# Minibinder design against a type I restriction modification specificity protein

The target is a type I restriction modification DNA specificity domain-containing protein from Alphaproteobacteria.

Target sequence: MPYRLADVCNVLSGFTARERLEEDAGGVLTIQMRDVTDSATVNPALLMKSTFGGAMERYLAGAGDVVFRSRGERNAAAYLDDRFVEPAVAVLPILILRPKAGVVPEYLAWAINRPEAQRHFDSDARGATIRMIPKASIESLVLEIPDVATQKKVAKIDALSRREAELTMELMEMRRQLIAYCLQSQIKNVPDNGKAGRK

Starting binder sequence: SSSRFSRIILFLLKIVEIRIEKLQVLIDLFSKFNGSDESQKQIKKGLKQALKELKEAKKVIKKEEKKVDDDDDD

The predicted pose of the binder on its target:
Amino acid sequence: MPYRLADVCNVLSGFTARERLEEDAGGVLTIQMRDVTDSATVNPALLMKSTFGGAMERYLAGAGDVVFRSRGERNAAAYLDDRFVEPAVAVLPILILRPKAGVVPEYLAWAINRPEAQRHFDSDARGATIRMIPKASIESLVLEIPDVATQKKVAKIDALSRREAELTMELMEMRRQLIAYCLQSQIKNVPDNGKAGRK
Amino acid sequence: SSSRFSRIILFLLKIVEIRIEKLQVLIDLFSKFNGSDESQKQIKKGLKQALKELKEAKKVIKKEEKKVDDDDDD
């Protein structure tokens, strides 16, 4: 049964920063556009901390939330997992998508990142120079929401595929380094000098 | 050299184990389907065959891991 995103999660705006954020080790974890990438997760160890005035509590995201990058070429969604032992302030143009009961955050992030959802955002995109996705476009996104067990399996397959790709890239680099080492060893074994005379 | 090769074997084993787990979850997901569509039957059969092949590849990789360890002991 298809659902609108607004029916299955609360869509919350991020904090409006009027000036460039300054790092403050005593501050609060801060999620910015650069922290929401194609990785589908947010790593809290990589976030800067900043100080916010006033009522920042309205803009806190934590474990179980999804954040969405509404500006730019890539409108990625990323979920916040249990590595978030403390909340983070989401700064505009980051939106907080808070799933309702029966919606798995990892599944929601996957669904938003699908080509079909991205085409929906493309059709609603505004701005010739800086592409923006209106909040109404996010709220009107139509999603399939299967049972929780199915949502978890779909999300698990996606997470495993992302990890597989990451490890494959690392293996390719290690293989390149091994080949270079082996070729160097062959050059040192050139017969005209004898192996015993070299180190 | 032996250390570099051992690291490569370890990473290859990790990748194969992830692929096995992914296929197991996918097969389980398809088992919830009650349809008798021939396309779905062929996909499920292909997934099970791929799982069998990955398990065989894992055995080969583990054998290579043991060879490297034995060389270090020699």

All structures and binding outcomes here are computed predictions rather than measurements.

## 1. Candidate S1N/R19F

S1N/R19F is predicted to be severely damaging relative to the starting design. In that design, binder S1 rests on target Y181, and R19, in the binder's first helix, forms a salt bridge with target E164. Phenylalanine cannot pair with a carboxylate, which may explain the loss, but the candidate has no reliable placement and neither mutation is isolated.

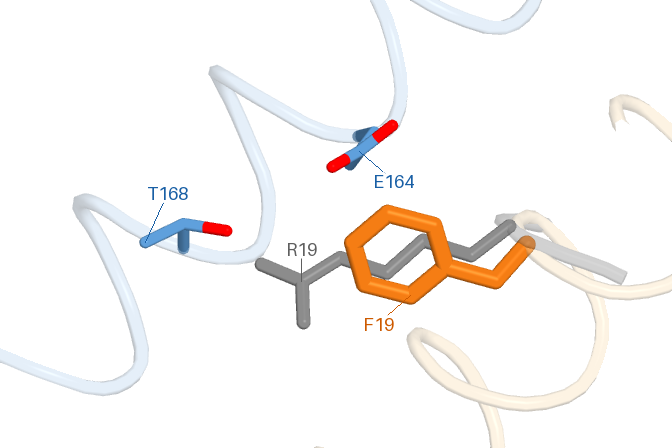
R19F beside target E164 and T168, with the old side chain gray, the new one orange and target residues blue. Throughout, dashed lines are the polar contacts of just the one model drawn; a bond that most other predictions lack is treated as absent in the text.

## 2. Candidate I18M/E21P

I18M/E21P is computed to be unfavorable. Binder I18 lies against target L160 and R163, while E21 touches L160 and pairs with target K156. The new binding mode is uncertain, but proline removes a charge and a backbone hydrogen bond donor, so it plausibly distorts the first helix.

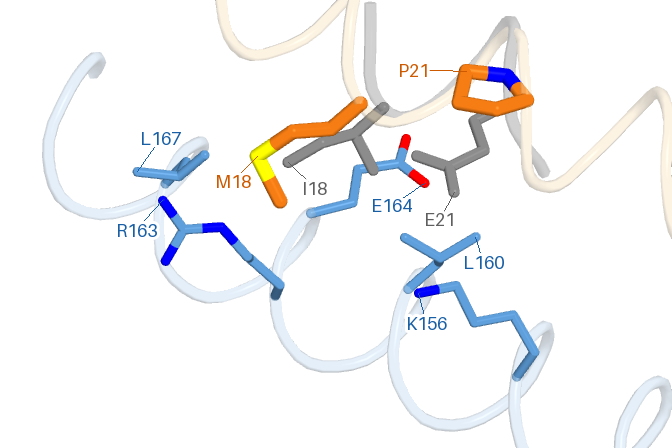
I18M/E21P overlaid on the earlier pose, near target K156, L160 and R163.

## 3. Candidate I15N/R19N/K22I/L29Y

This set is predicted to be damaging, and its position on the target is unresolved. Originally, binder I15 covers target L167 and L171, L29 leans on target K153, and R19 and K22 both pair with target E164. Putting a polar amide against leucines and removing both salt bridges to E164 are likely costs.

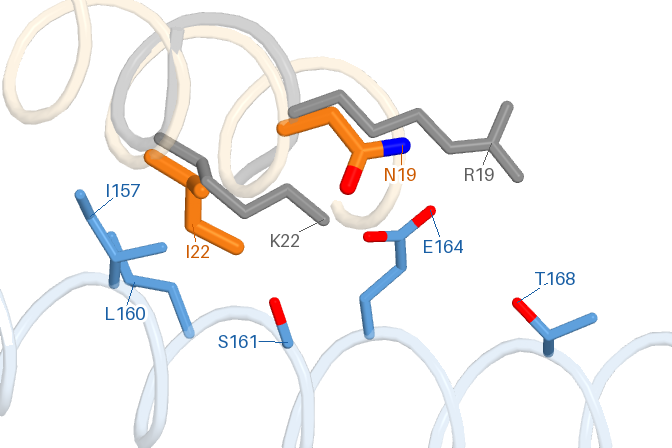
K22I and R19N overlaid on the earlier pose, near target S161 and E164.

## 4. Candidate R7L/K22F/V25S/K32R

These mutations together are computed to be highly unfavorable. Binder R7 originally touches target M174, V25 sits on target K153 and I157, and K32 reaches target D147 and T150. Phenylalanine cannot reproduce binder K22's bonds to target S161 and E164, and serine offers less nonpolar surface than valine. Without a dependable pose, both explanations remain tentative.

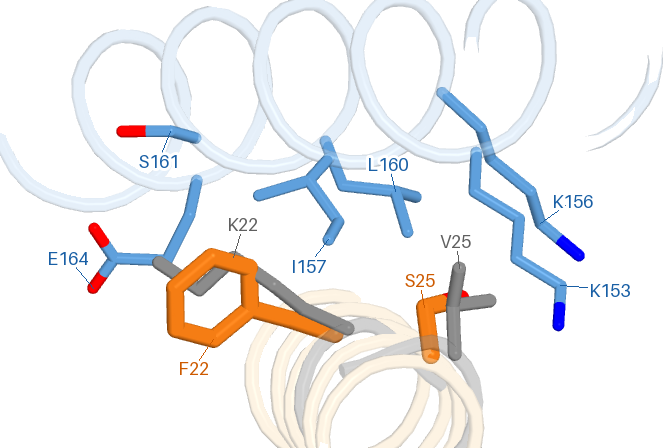
K22F and V25S among target K153, I157, S161 and E164.

## 5. Candidate F11L/V25G

F11L/V25G is predicted to be damaging, and no trustworthy complex emerges. Binder F11 spans target L167, E170 and M174, and leucine keeps that position hydrophobic. Glycine is the more obvious suspect, since it removes the side chain facing target K153 and I157 and tends to destabilize helices.

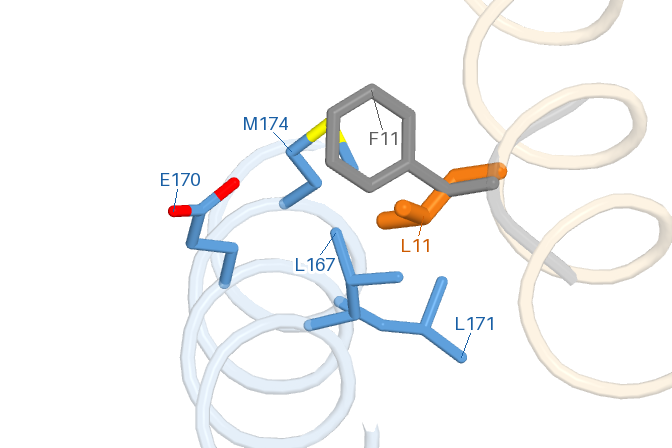
F11L overlaid on the earlier pose, near target L167, E170 and M174.

## 6. Candidate R7F/E21L

R7F/E21L is computed to be unfavorable. Hydrophobic replacements might seem suited to target M174 and L160, which binder R7 and E21 respectively touch, but the candidate does not dock convincingly. It gives up the salt bridge to target K156, and the original charged tips may also suit partly exposed positions better.

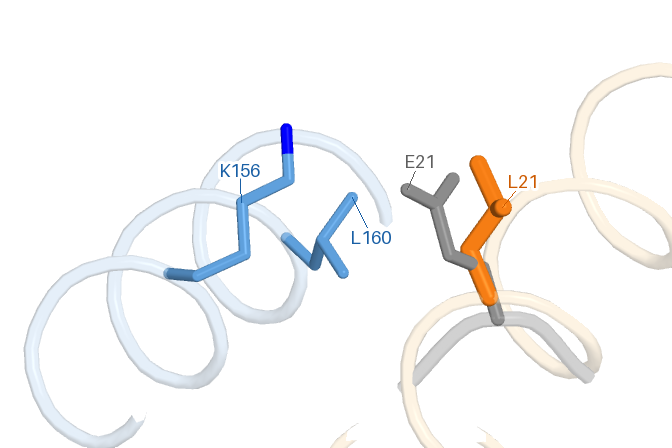
E21L next to target K156 and L160.

## 7. Candidate I8F/L29Q

For I8F/L29Q, the prediction is strongly unfavorable. Binder I8 nestles among target L171, M174, R175 and L178, where an aromatic ring may be too bulky. Glutamine also makes the binder surface facing target K153 more polar. The pose is too uncertain to separate these possibilities.

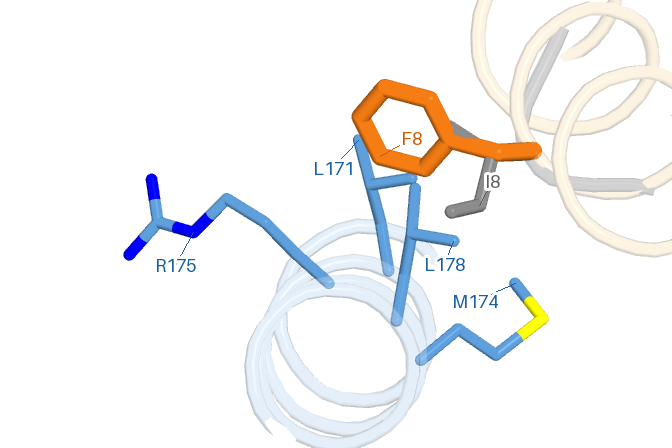
I8F overlaid on the earlier pose, among target L171, M174, R175 and L178.

## 8. Candidate R4L/F11T

R4L/F11T is predicted to be highly advantageous and becomes the running best. Binder R4 touched only target L178, whereas L4 also reaches M174 and Q177. Binder T11 keeps target L167 and M174 and exchanges E170 for L171. Leucine suits this largely hydrophobic patch, and a smaller residue at 11 may let the helices fit more closely, though the credit belongs to the pair.

Elsewhere, binder K14 settles on target L167, near the like-charged R163, and binder K32 loses its hydrogen bond to target T150.

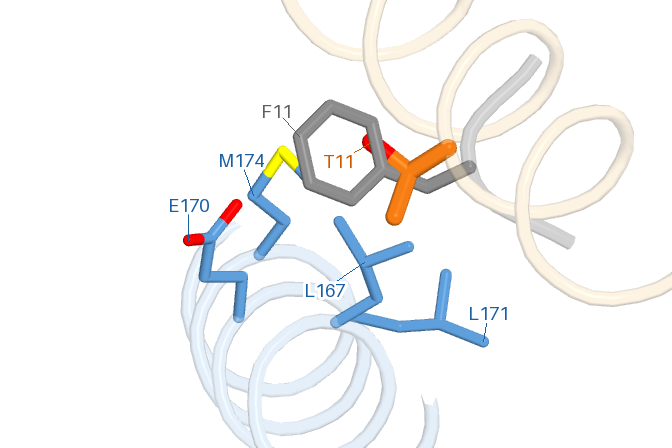
F11T facing target L167, E170, L171 and M174.

## 9. Candidate L12M/K22A

Against the new running best, L12M/K22A is computed to be unfavorable. Binder M12 makes fuller contact with target L171, which L12 only grazed, and binder K32 regains its bond to target T150. However, A22 retains only target L160, losing the lysine's hydrogen bond to S161 and salt bridge to E164. Those polar losses probably outweigh the gains.

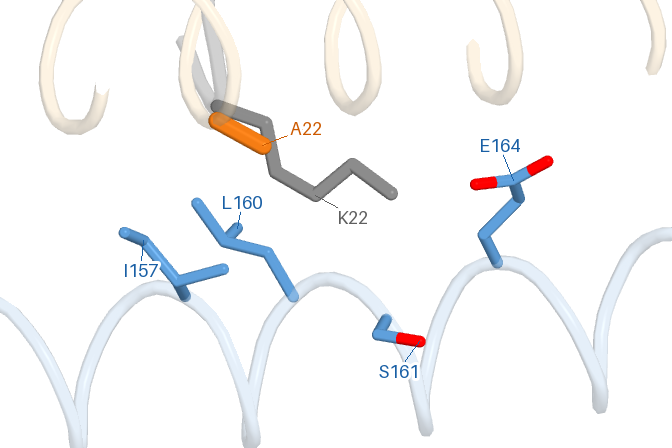
K22A opposite target L160, S161 and E164.

## 10. Candidate V25I/K32E

V25I/K32E is predicted to be advantageous, and both mutations are carried forward. The larger binder I25 keeps target K153 and I157 and extends to K156. Binder K32 sat close to the positive charge of target K153, and E32 turns that likely repulsion into a salt bridge. Either change could contribute, and the gain comes despite binder E21 losing its salt bridge to target K156.

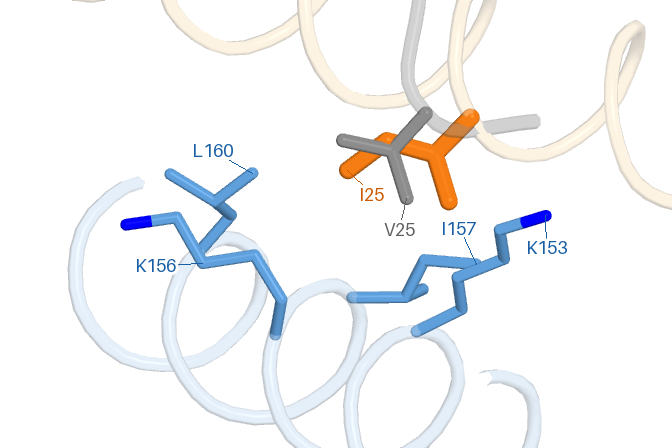
V25I against target K153, K156 and I157.

## 11. Candidate I18M/E21L

I18M/E21L is computed to be very unfavorable. Binder M18 keeps target L160 and R163 but trades E164 for L167, while L21 touches L160 just as E21 did. These modest shifts do not explain so large a drop. Each mutation has also appeared in an earlier unfavorable pair, but neither has been tested alone.

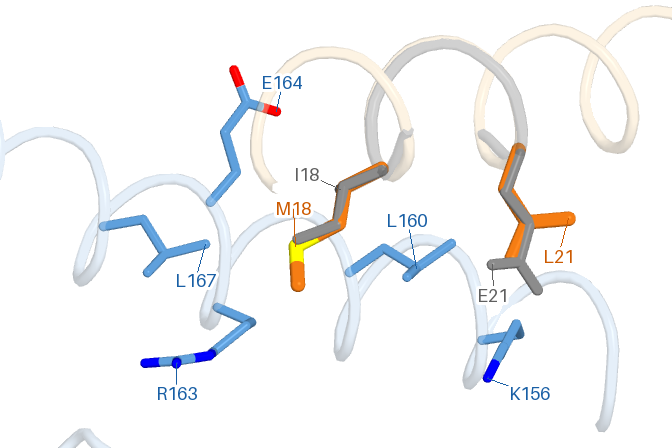
I18M/E21L near target L160, R163, E164 and L167.

## 12. Candidate L12V/K14R/L26R/L29D

This combination is predicted to be severely damaging and cannot be placed with confidence. Binder L12 and K14 border target L171 and L167, and their replacements are chemically conservative. The harsher changes put charges where binder L26 meets target I157 and L29 meets target K153. Aspartate could in principle pair with that lysine, but losing both leucines probably strips away useful packing.

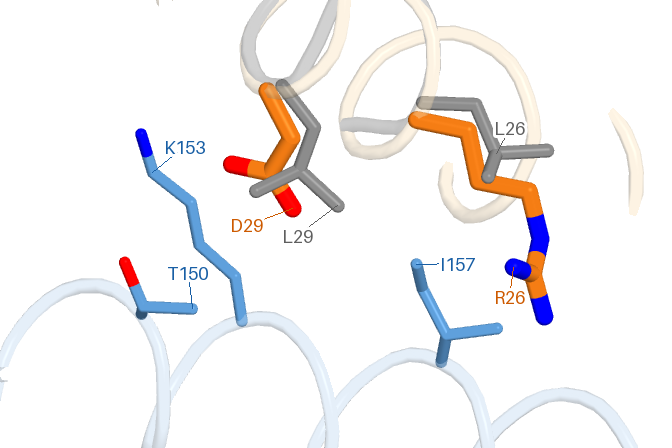
L26R and L29D overlaid on the earlier pose, near target T150, K153 and I157.

## 13. Candidate R7L/E21R/K22R/I25L

The computed outcome for this set is strongly unfavorable, with no well-defined binding mode. Binder R7 and E21 previously touched target M174 and L160, and the new R21 may be repelled by nearby target K156. K22R and I25L preserve chemistry but alter shape, which could disturb the fit at target S161, E164 and I157.

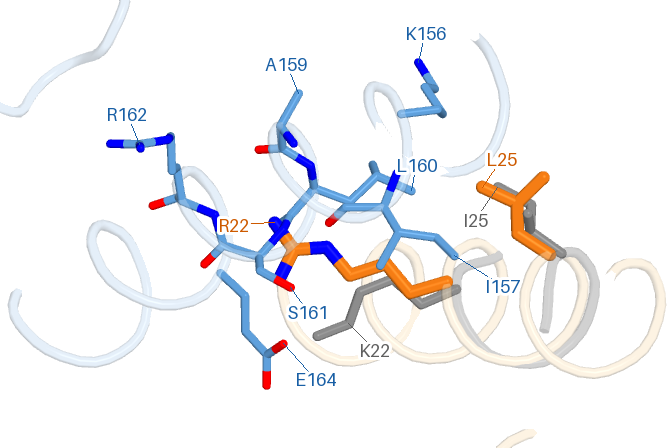
K22R and I25L overlaid on the earlier pose, near target K156, I157, S161 and E164.

## 14. Candidate F30Y/I43T

F30Y/I43T is predicted to be tolerated, leaving the running best in place. Binder positions 30, in the first helix, and 43, in the second, make no persistent target contact before or after. Binder L12 sits more firmly on target L171, without evident benefit.

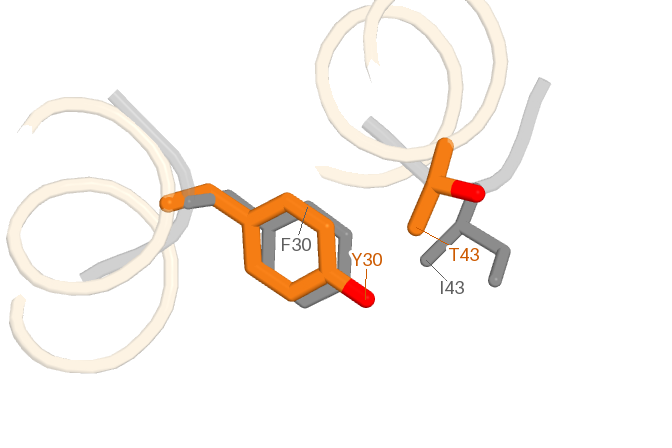
F30Y/I43T, with no target residue close enough to draw.

## 15. Candidate L12E/R19Q/L54H/K63A

This set is computed to be favorable and becomes the running best. Where binder L12 only brushed target L171, E12 lies against it and forms a salt bridge with target R175. Binder Q19 stays on target E164, replacing arginine's salt bridge with a hydrogen bond. A charge at 19 therefore appears dispensable, and glutamine may supply reach that the earlier asparagine lacked.

Binder positions 54 and 63, in the second helix, remain off the interface. The new salt bridge is a plausible source of the gain, but no mutation is isolated.

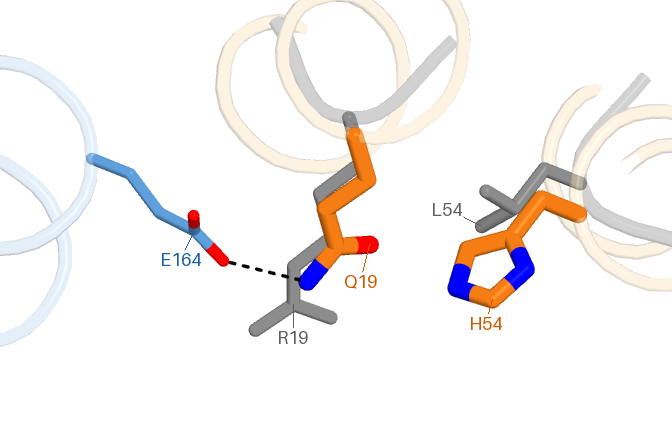
R19Q and L54H, with target E164 drawn.

## 16. Candidate E56A/K58R

E56A/K58R is computed to be neutral and is not retained. Both positions lie in the binder's second helix, and neither the old nor the new side chains steadily engage the target, which likely explains the indifference.

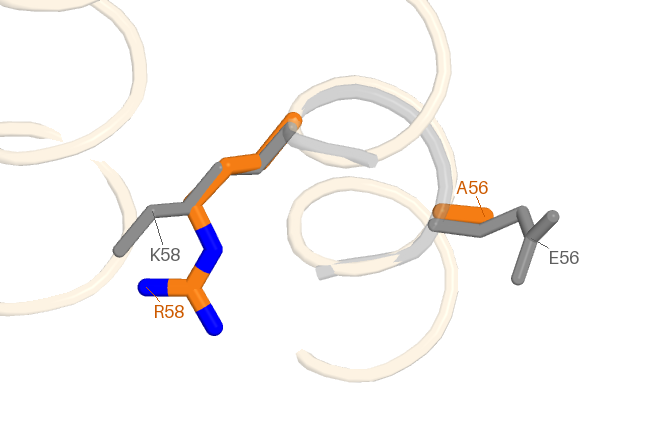
E56A/K58R, with no target residue near enough to show.

## 17. Candidate D69N/D70E

D69N/D70E is predicted to be tolerated, and the running best stands. The mutations remove a charge and lengthen a side chain near the binder's acidic C-terminus, which has no lasting target contact at either position.

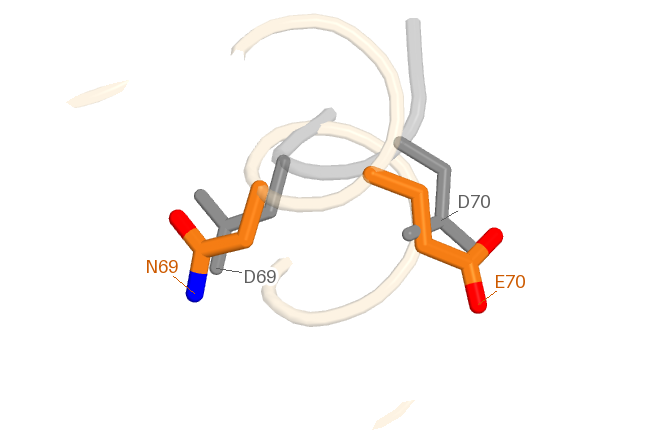
D69N/D70E, with no target residue in drawing range.

## 18. Candidate T11V/E32M

T11V/E32M is predicted to make little difference and is not adopted. Binder V11 keeps target L167 and M174 but loses L171, while M32 replaces the salt bridge to target K153 with nonpolar contact. Unless the effects cancel, this suggests that compact shape matters more than the hydroxyl at 11, and that position 32 need not be acidic.

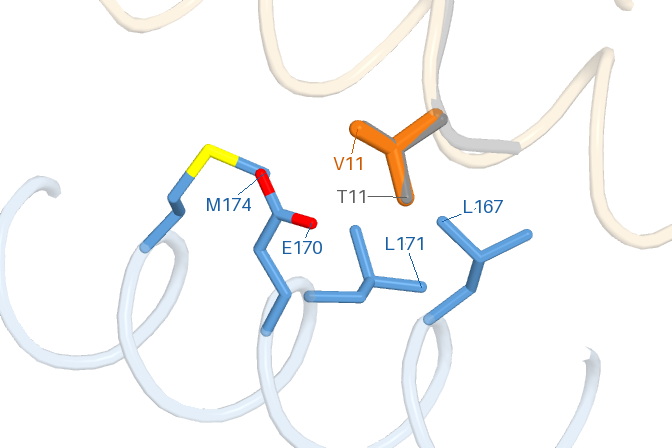
T11V beside target L167, L171 and M174.

## The final design and what the target favors

The best design overall is candidate 15, which carries R4L/F11T/L12E/R19Q/V25I/K32E/L54H/K63A. It is predicted to be far more favorable than the start, with a confidently modelled interface.

Final binder sequence: SSSLFSRIILTELKIVEIQIEKLQILIDLFSEFNGSDESQKQIKKGLKQALKEHKEAKKVIKAEEKKVDDDDDD

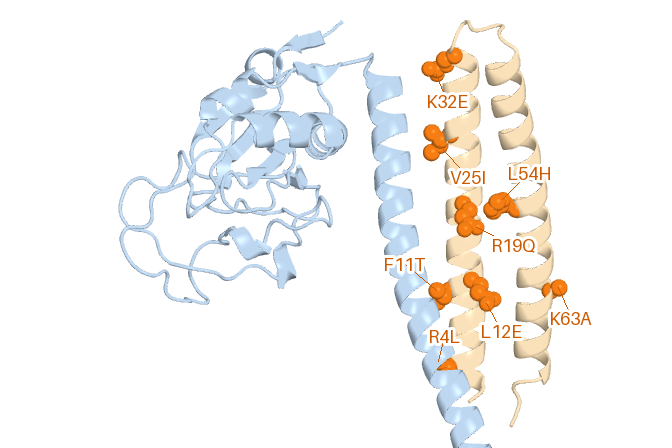
The final complex, with the target pale blue, the binder pale orange and side chains that differ from the start as orange spheres.

The predictions favor a single binder helix lying along the target's helical surface from K153 to L178. Aliphatic side chains carry much of the interface: binder L4, I8 and I15 cover target L167, L171, M174 and L178, while I18, I25, L26 and L29 cover the stretch from K153 to E164. Position 11 appears to suit a compact threonine or valine.

Beside this hydrophobic stripe, the predictions favor matched polar partners: binder E12 for target R175, Q19 for E164, and K22 for S161 and E164. Every candidate replacing K22 fares worse, even with arginine. Near target K153, glutamate or methionine at binder position 32 appears acceptable, whereas lysine brings like charges together.

The modelled results argue against proline or glycine within the binding helix, aromatic bulk at 8, methionine at 18, polar replacements at 15, 25, 26 or 29, and hydrophobic replacements for R7 or E21. Because mutations are always tested in groups, these are tendencies rather than individual effects. Candidates that change only positions away from the interface leave predicted binding about the same.